Engineer: The surface our minibinder covers has two main parts: a helix carrying aromatic, greasy and polar side chains, and a strand rich in phenylalanine. It belongs to an NAD(P)H-dependent oxidoreductase from Apilactobacillus. Here are the target and the starting binder.

Target sequence: MNILVIQGHPDIHSFTHDNAMNYYNVAKQLGHTVNLVDLSKAEFDPVLRYGYRKHMPNEKYIEYVQSLISESDHIAFFFPIWWAAEPSVLKGLLDRTLTPHFHIFI

Starting binder sequence: RPLSFMAFQFRNDDGEPDPVVIFAAVPPEHIEGFREAARDFRRELREAKTREEQRDAMDDVAIRVLRIFDQ

Here is the predicted structure of the unmutated complex.
């Protein structure tokens, strides 16, 4: 299967990061095609600056993540709960990738 | 590709500051197998008391969950 692992903790030394990498490694060992989105290392603008009023400038990392989501049969998100929600970097990724146009085709 | 979502959460009570939430999107035909694995996973993590036991539980569940997709 095509599997996407999204590591959503900003700290590479976190327990979340360890668990995400373990899942990634086991999935590869079992012969799946596995991709990693690691938000401890990612560089993108996490702020949806105009909402849906107008498009932000193209950003290759966002397009790349959208392509990974589109091709995946299984997506696993790993993140802590901070203030009853996911971390801001993960929320930012979701806001930037799951746009109305893209979301319709999932 | 339609995806169904499942979430499960676990906490490390012994000094880990951030609980881990696993939120998974799976094909609809695998949702019931994934639910069974998630229930077993929660049980095993509740019983794990050390970092080594937690690591072992995570390995076991990862293998079980991912083998659902081999069928």
């Amino acid at each position: 299967m095509n599997i996407l692992v999204i590591q959503g903790h900003p700290d590479i030394h976190s327990f979340t990061h360890d668990n995400a990498m373990n899942y990634y490694n086991v999935a590869k060992q079992l012969g799946h095609t596995v991709n990693l989105v690691d938000l401890s290392k990612a560089e993108f603008d996490p702020v949806l600056r105009y909402g849906y009023r107008k498009h932000m400038p193209n950003e290759k990392y966002i397009e790349y993540v959208q392509s990974l989501i589109s091709e995946s049969d299984h997506i696993a998100f790993f993140f802590p709960i901070w203030w009853a929600a996911e971390p801001s970097v993960l929320k930012g990724l979701l806001d930037r990738t799951l746009t109305p146009h893209f979301h319709i085709f999932i | 590709r339609p995806l169904s979502f499942m979430a499960f959460q676990f906490r490390n009570d012994d000094g880990e500051p951030d609980p881990v939430v696993i939120f998974a999107a799976v094909p609809p035909e695998h949702i019931e197998g994934f639910r069974e694995a998630a229930r077993d996973f929660r049980r095993e993590l509740r019983e794990a008391k050390t970092r080594e036991e937690q690591r072992d539980a995570m390995d076991d569940v990862a293998i079980r969950v991912l083998r659902i997709f081999d069928q």

Analyst: Every structure and every binding outcome we discuss is computed, scored by a model from the predicted interface; none is measured. In the starting model, the binder's second strand pairs with target Phe77 and Phe79, while its second helix lies against target Asn19, Asn22, Tyr23 and Val26. The binder's Phe69 sits near the end of that helix, against target Met1 and His74.

Engineer: Take D59S first. Binder Asp59, on the second helix, hydrogen-bonds to target Asn22. What is the net effect on predicted binding when the working design gets this mutation?

Analyst: A net gain is predicted, so D59S joins the working design. Ser59 barely reaches target Asn22 in this model, and small contacts elsewhere are lost too. The contacts don't explain the gain.

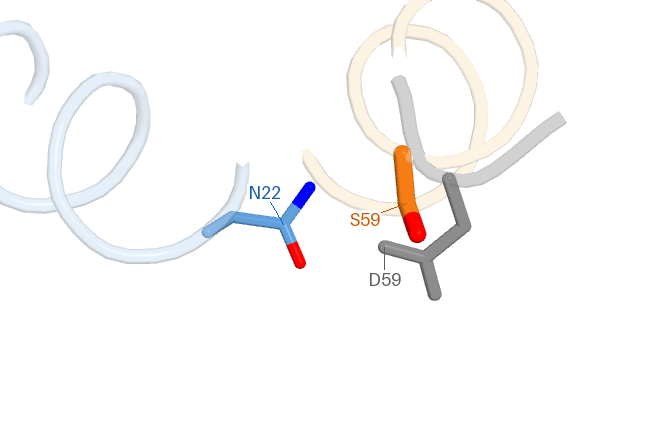
D59S in close-up, with the old side chain gray, the new one orange and target Asn22 blue. In every panel, a dashed line is a polar contact in that particular model; the text counts only contacts that most of the models share.

Engineer: Next is F10I + D70E. Binder Phe10, on the first strand, packs against target Phe15; binder Asp70, near the helix end, only grazes target Leu30 and His32. After this double change, is predicted binding going down?

Analyst: Yes, it is expected to go down, and the working design stays as it was. The binder shifts, Ile10 touches target Phe15 and Thr16 and pairs through its backbone with Phe79, and Glu70 hydrogen-bonds to His32. Losing the aromatic ring at position 10 may hurt, but the two mutations can't be separated here.

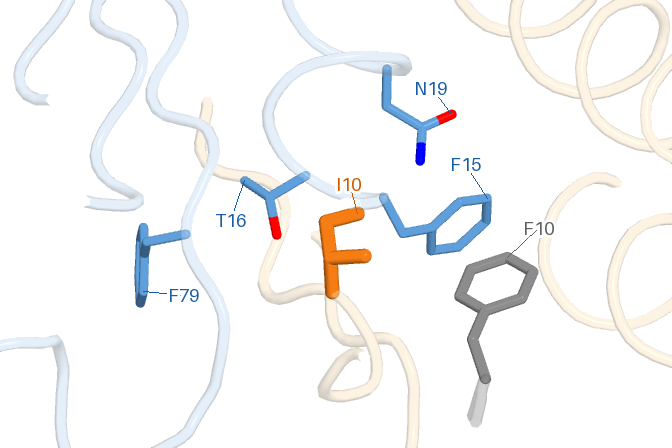
F10I, with the old binder laid onto the new pose, near target Phe15, Thr16, Asn19 and Phe79.

Engineer: M58R + F69Y, then. Binder Met58 packs on target Asn19, and binder Phe69 on target Met1 and His74. Would ordering this mutant be predicted to give me a better binder?

Analyst: No, a much worse one is predicted, so neither mutation is kept. The model can't place this mutant reliably, which leaves no new contacts to interpret. A charged arginine replacing greasy methionine is a plausible cause, though the tyrosine may contribute.

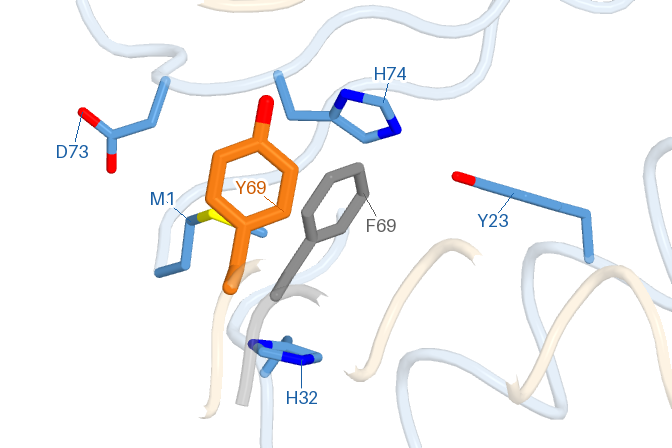
F69Y in close-up, with target Met1, Tyr23, His32, Asp73 and His74.

Engineer: Now P19G + I63E. Binder Pro19, at the second strand, packs on target Ile81; binder Ile63, on the second helix, packs on target Val26. If we make both, do we lose predicted affinity?

Analyst: No, we are expected to gain it, and both mutations enter the working design. Gly19 makes only slight contact, while Glu63 still rests on target Val26. Nearby, binder Val20 now pairs with target Phe79 and Phe10 reaches Asn19, though some Val20 and Val21 packing is lost. Flexible glycine may let the strand settle differently, but neither mutation can be credited alone.

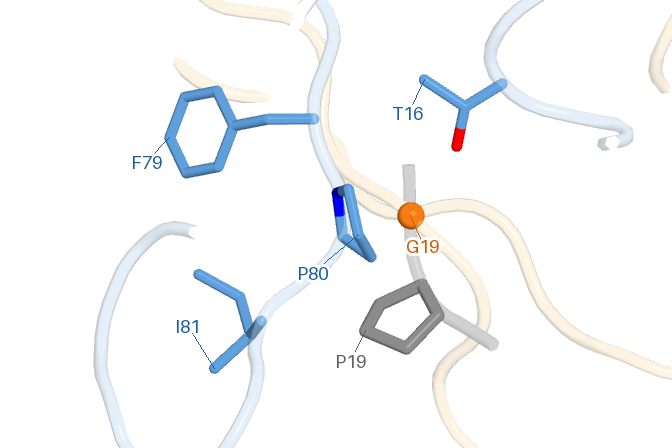
P19G in close-up, with target Thr16, Phe79, Pro80 and Ile81.

Engineer: R55Y is on the second helix, where the backbone of binder Arg55 hydrogen-bonds to target Asn22. What is the net predicted effect on binding?

Analyst: No net effect is predicted, so arginine stays. Tyr55 packs on target Asp18 and Asn22, and the backbone bond survives. That bond doesn't depend on the side chain, which may be why the swap is tolerated.

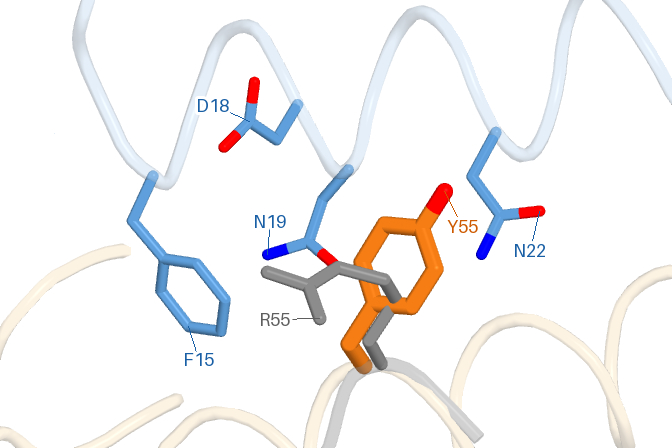
R55Y in close-up, with target Phe15, Asp18, Asn19 and Asn22.

Engineer: In the second strand, V21Q replaces a binder valine that packs on target Phe78. Is predicted binding going down with this mutant?

Analyst: No, it is predicted to stay level, and valine is retained. The binder shifts and Gln21 has no lasting contact with the target. Backbone pairing by binder Val20 and Ile22 is lost, while binder Arg1 and Leu3 gain contact with target Asp73. Those changes may offset one another.

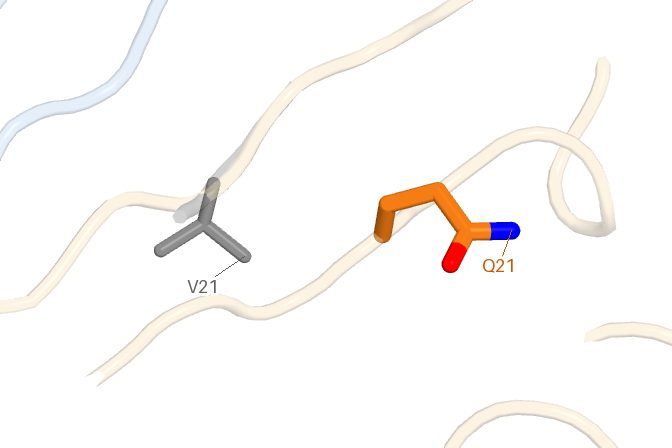
V21Q, with the old binder laid onto the new pose and no target residue close enough to be drawn.

Engineer: Consider S59G + F69Y. Binder Ser59 now hydrogen-bonds to target Asn22, and binder Phe69 still packs on Met1 and His74. Would ordering this one be expected to give a better binder?

Analyst: No, a worse binder is predicted, and the working design is unchanged. Gly59 scarcely meets target Asn22; Tyr69 keeps both of phenylalanine's partners. Tyrosine's added polar hydroxyl may be unwelcome, but the data don't divide the loss between the two mutations.

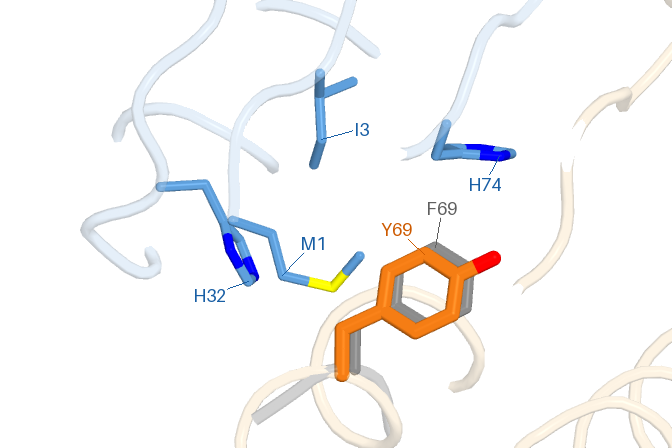
F69Y in close-up, with target Met1, Ile3, His32 and His74.

Engineer: F23H alters the second strand, where binder Phe23 packs on target Tyr23, His74 and Ala76. If we make it, do we lose predicted affinity?

Analyst: Yes, affinity is predicted to fall, so phenylalanine stays. His23 still packs on target Tyr23 and His74 and adds a hydrogen bond to His74, but loses Ala76. Binder Met58 also loses target Tyr23 and Phe78. Histidine is smaller and more polar, and its new bond apparently doesn't compensate.

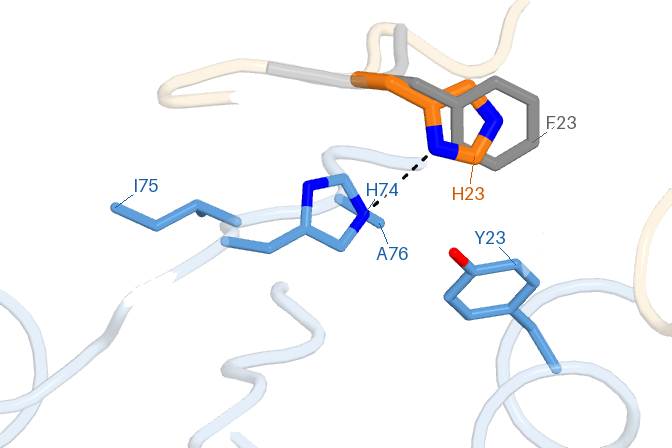
F23H in close-up, with target Tyr23, His74, Ile75 and Ala76.

Engineer: With I22V + R67W, binder Ile22 pairs through its backbone with target Phe77 and packs on Phe79, while binder Arg67 packs on target Leu30. What is the net effect on predicted binding?

Analyst: None is predicted, and neither mutation is carried forward. Val22 keeps the pairing and the packing; Trp67 only brushes target Leu30. Valine is greasy like isoleucine, which fits a level result, although opposing effects could be hidden in the pair.

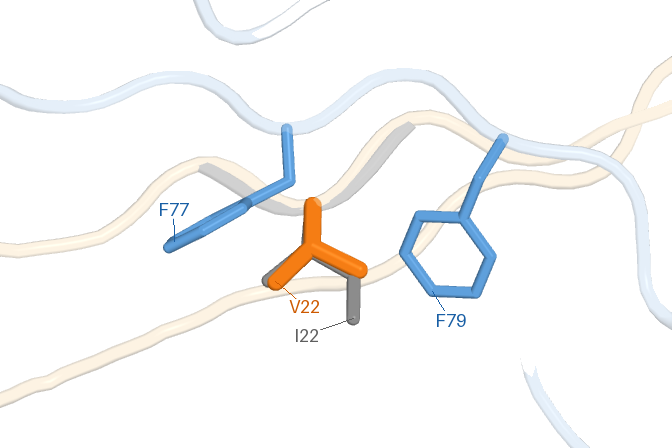
I22V in close-up, with target Phe77 and Phe79.

Engineer: S59N returns to the serine that hydrogen-bonds to target Asn22. Does predicted binding go down?

Analyst: No, it is predicted to hold level, and serine stays. Asn59 loses the hydrogen bond and only lightly touches target Asn22 and Val26. That suggests the bond itself contributes little.

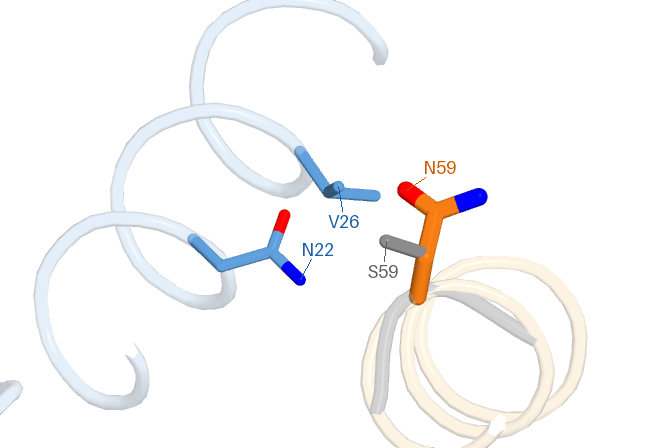
S59N in close-up, with target Asn22 and Val26.

Engineer: A62K puts lysine on the second helix, where binder Ala62 packs on target Tyr23 and Val26. Would ordering it be predicted to give a better binder?

Analyst: No, a far worse binder is predicted, so alanine stays. The model gives no trustworthy placement, so new contacts can't be read. Lysine's length and charge probably don't suit a spot where small alanine sits against tyrosine and valine.

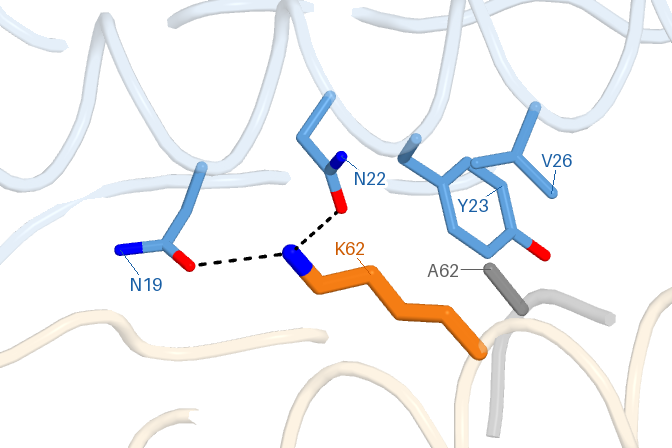
A62K in close-up, with target Asn19, Asn22, Tyr23 and Val26.

Engineer: F69V tests binder Phe69 on its own, against target Met1 and His74. Do we lose predicted affinity?

Analyst: Yes, a steep fall is predicted, and phenylalanine is kept. Val69 still packs on target Met1 but loses His74. Valine is smaller and has no ring, which likely leaves this contact too thin.

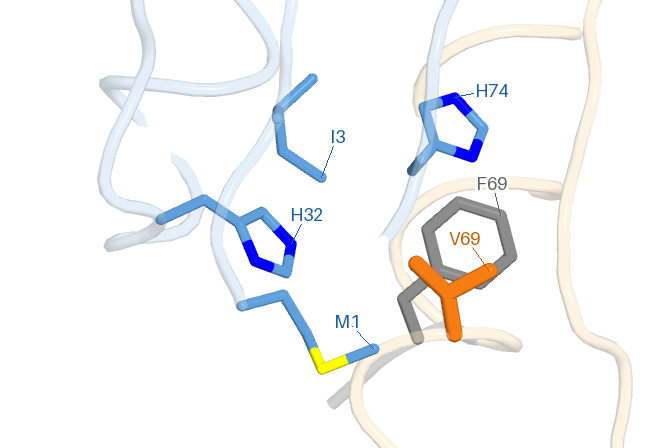
F69V in close-up, with target Met1, Ile3, His32 and His74.

Engineer: Q54R + D70E is next. Binder Gln54 packs on target Phe15, and binder Asp70 just grazes Leu30 and His32. What is the net effect on predicted binding?

Analyst: A large net loss is predicted, and the working design stands. Arg54 has no stable target contact, and Glu70 grazes the same two residues as before. Binder Leu66 also loses its backbone hydrogen bond to target His32. Arginine's charge may not suit the place beside Phe15, but this mutant alone can't assign the blame.

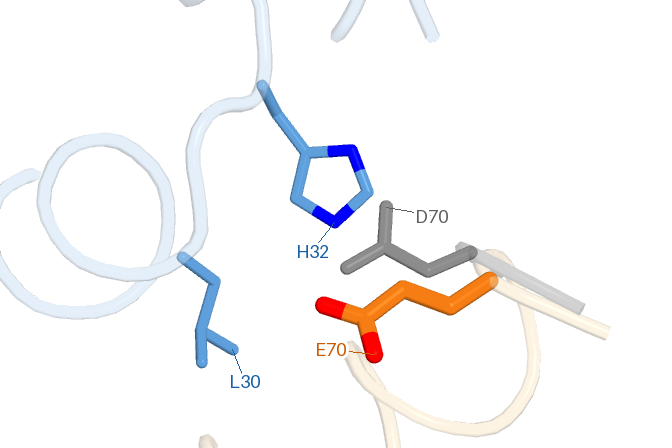
D70E in close-up, with target Leu30 and His32.

Engineer: F10L changes only binder Phe10, now packed on target Phe15 and Asn19. Is predicted binding going down?

Analyst: Yes, it is predicted to go down, and phenylalanine remains. Leu10 makes only faint contact with the same two residues. Leucine is greasy but has no aromatic ring, which may be what target Phe15 favors.

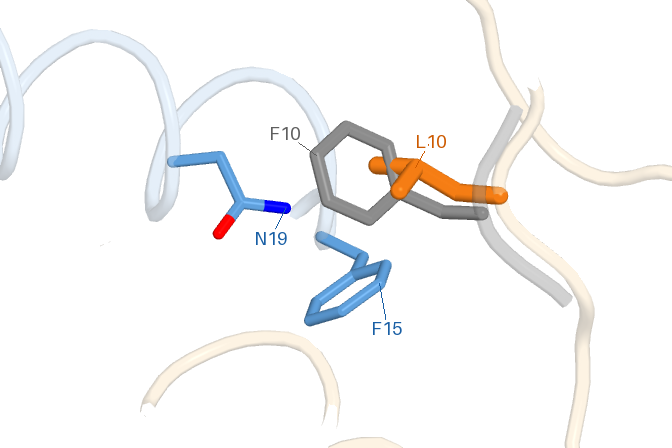
F10L in close-up, with target Phe15 and Asn19.

Engineer: M58E changes binder Met58, which now packs on target Asn19, Asn22, Tyr23 and Phe78. Would ordering it be expected to give a better binder?

Analyst: No, a far worse one is predicted, so methionine stays. Glu58 holds none of those contacts, and binder Ser59 loses its bond to Asn22. A negative charge is probably a poor replacement for a greasy side chain beside Tyr23 and Phe78.

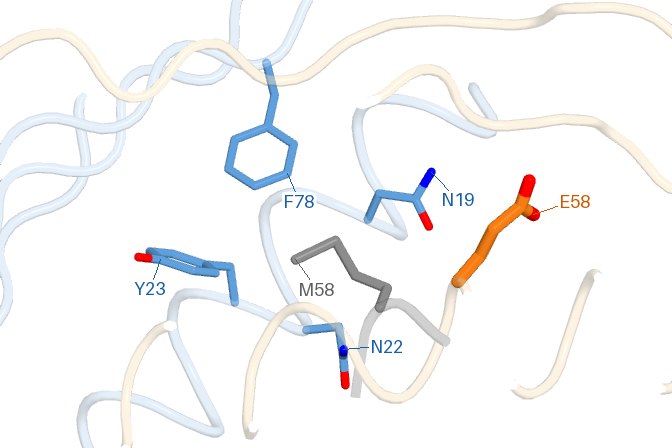
M58E in close-up, with target Asn19, Asn22, Tyr23 and Phe78.

Engineer: R67E reverses the charge of binder Arg67, which packs on target Leu30. If we make it, do we lose predicted affinity?

Analyst: No, affinity is predicted to be kept, with no reason to replace the arginine. Glu67 still packs on target Leu30. The sign of the charge seems to matter little here.

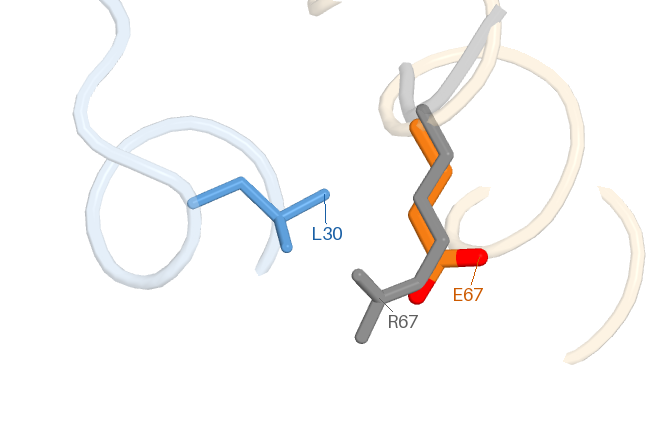
R67E in close-up, with target Leu30.

Engineer: D70E now comes alone. Binder Asp70 lightly touches target Leu30 and His32. What is the net effect on predicted binding?

Analyst: A net gain is predicted, and D70E enters the working design. Glu70 touches the same residues just as lightly, so the contacts don't account for it. Since Q54R + D70E was tried on this same background, its large predicted loss now points to Q54R.

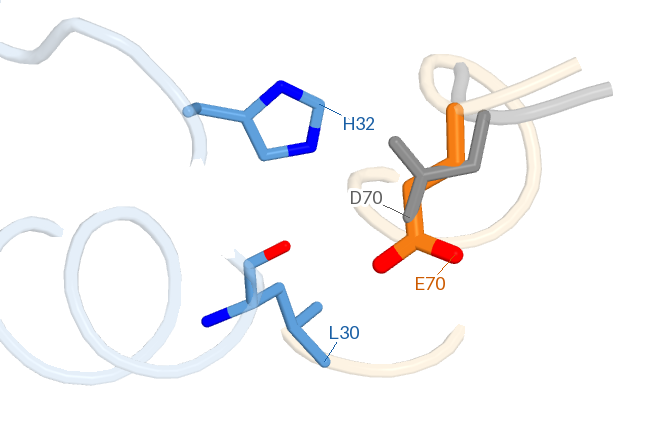
D70E in close-up, with target Leu30 and His32.

Engineer: Which design is the overall best?

Analyst: The one carrying D59S, P19G, I63E and D70E, predicted to bind far better than the start. Whether it really binds is unknown.

Final binder sequence: RPLSFMAFQFRNDDGEPDGVVIFAAVPPEHIEGFREAARDFRRELREAKTREEQRDAMSDVAERVLRIFEQ

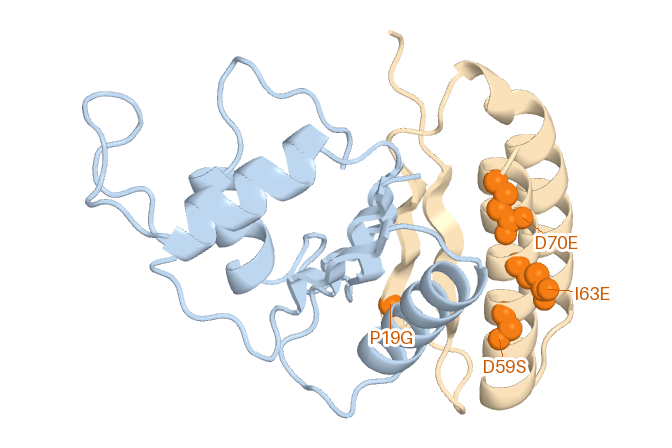
The whole final complex, target pale blue and binder pale orange, with side chains that differ from the start as orange spheres.

Engineer: What does this target want from a binder?

Analyst: The predictions favor a greasy, well-fitted core. Keep binder Phe10 against target Phe15, since leucine is predicted worse and isoleucine, tested with D70E, points the same way. Keep Phe23 by Tyr23 and His74, and Phe69 by Met1 and His74; valine at 69 costs a lot, while tyrosine was only tried alongside other mutations.

On the second helix, keep Met58 and small Ala62 facing target Tyr23, and avoid charge at both. Keep neutral Gln54 near Phe15. Serine is favored over aspartate at 59, but asparagine does equally well, so the hydrogen bond to Asn22 isn't essential.

Positions 21, 55 and 67 look tolerant, as does 22 for valine, with some doubt because it was paired. Glutamate is favored at 70 for reasons the contacts don't show. Gly19 and Glu63 are favored only as a pair.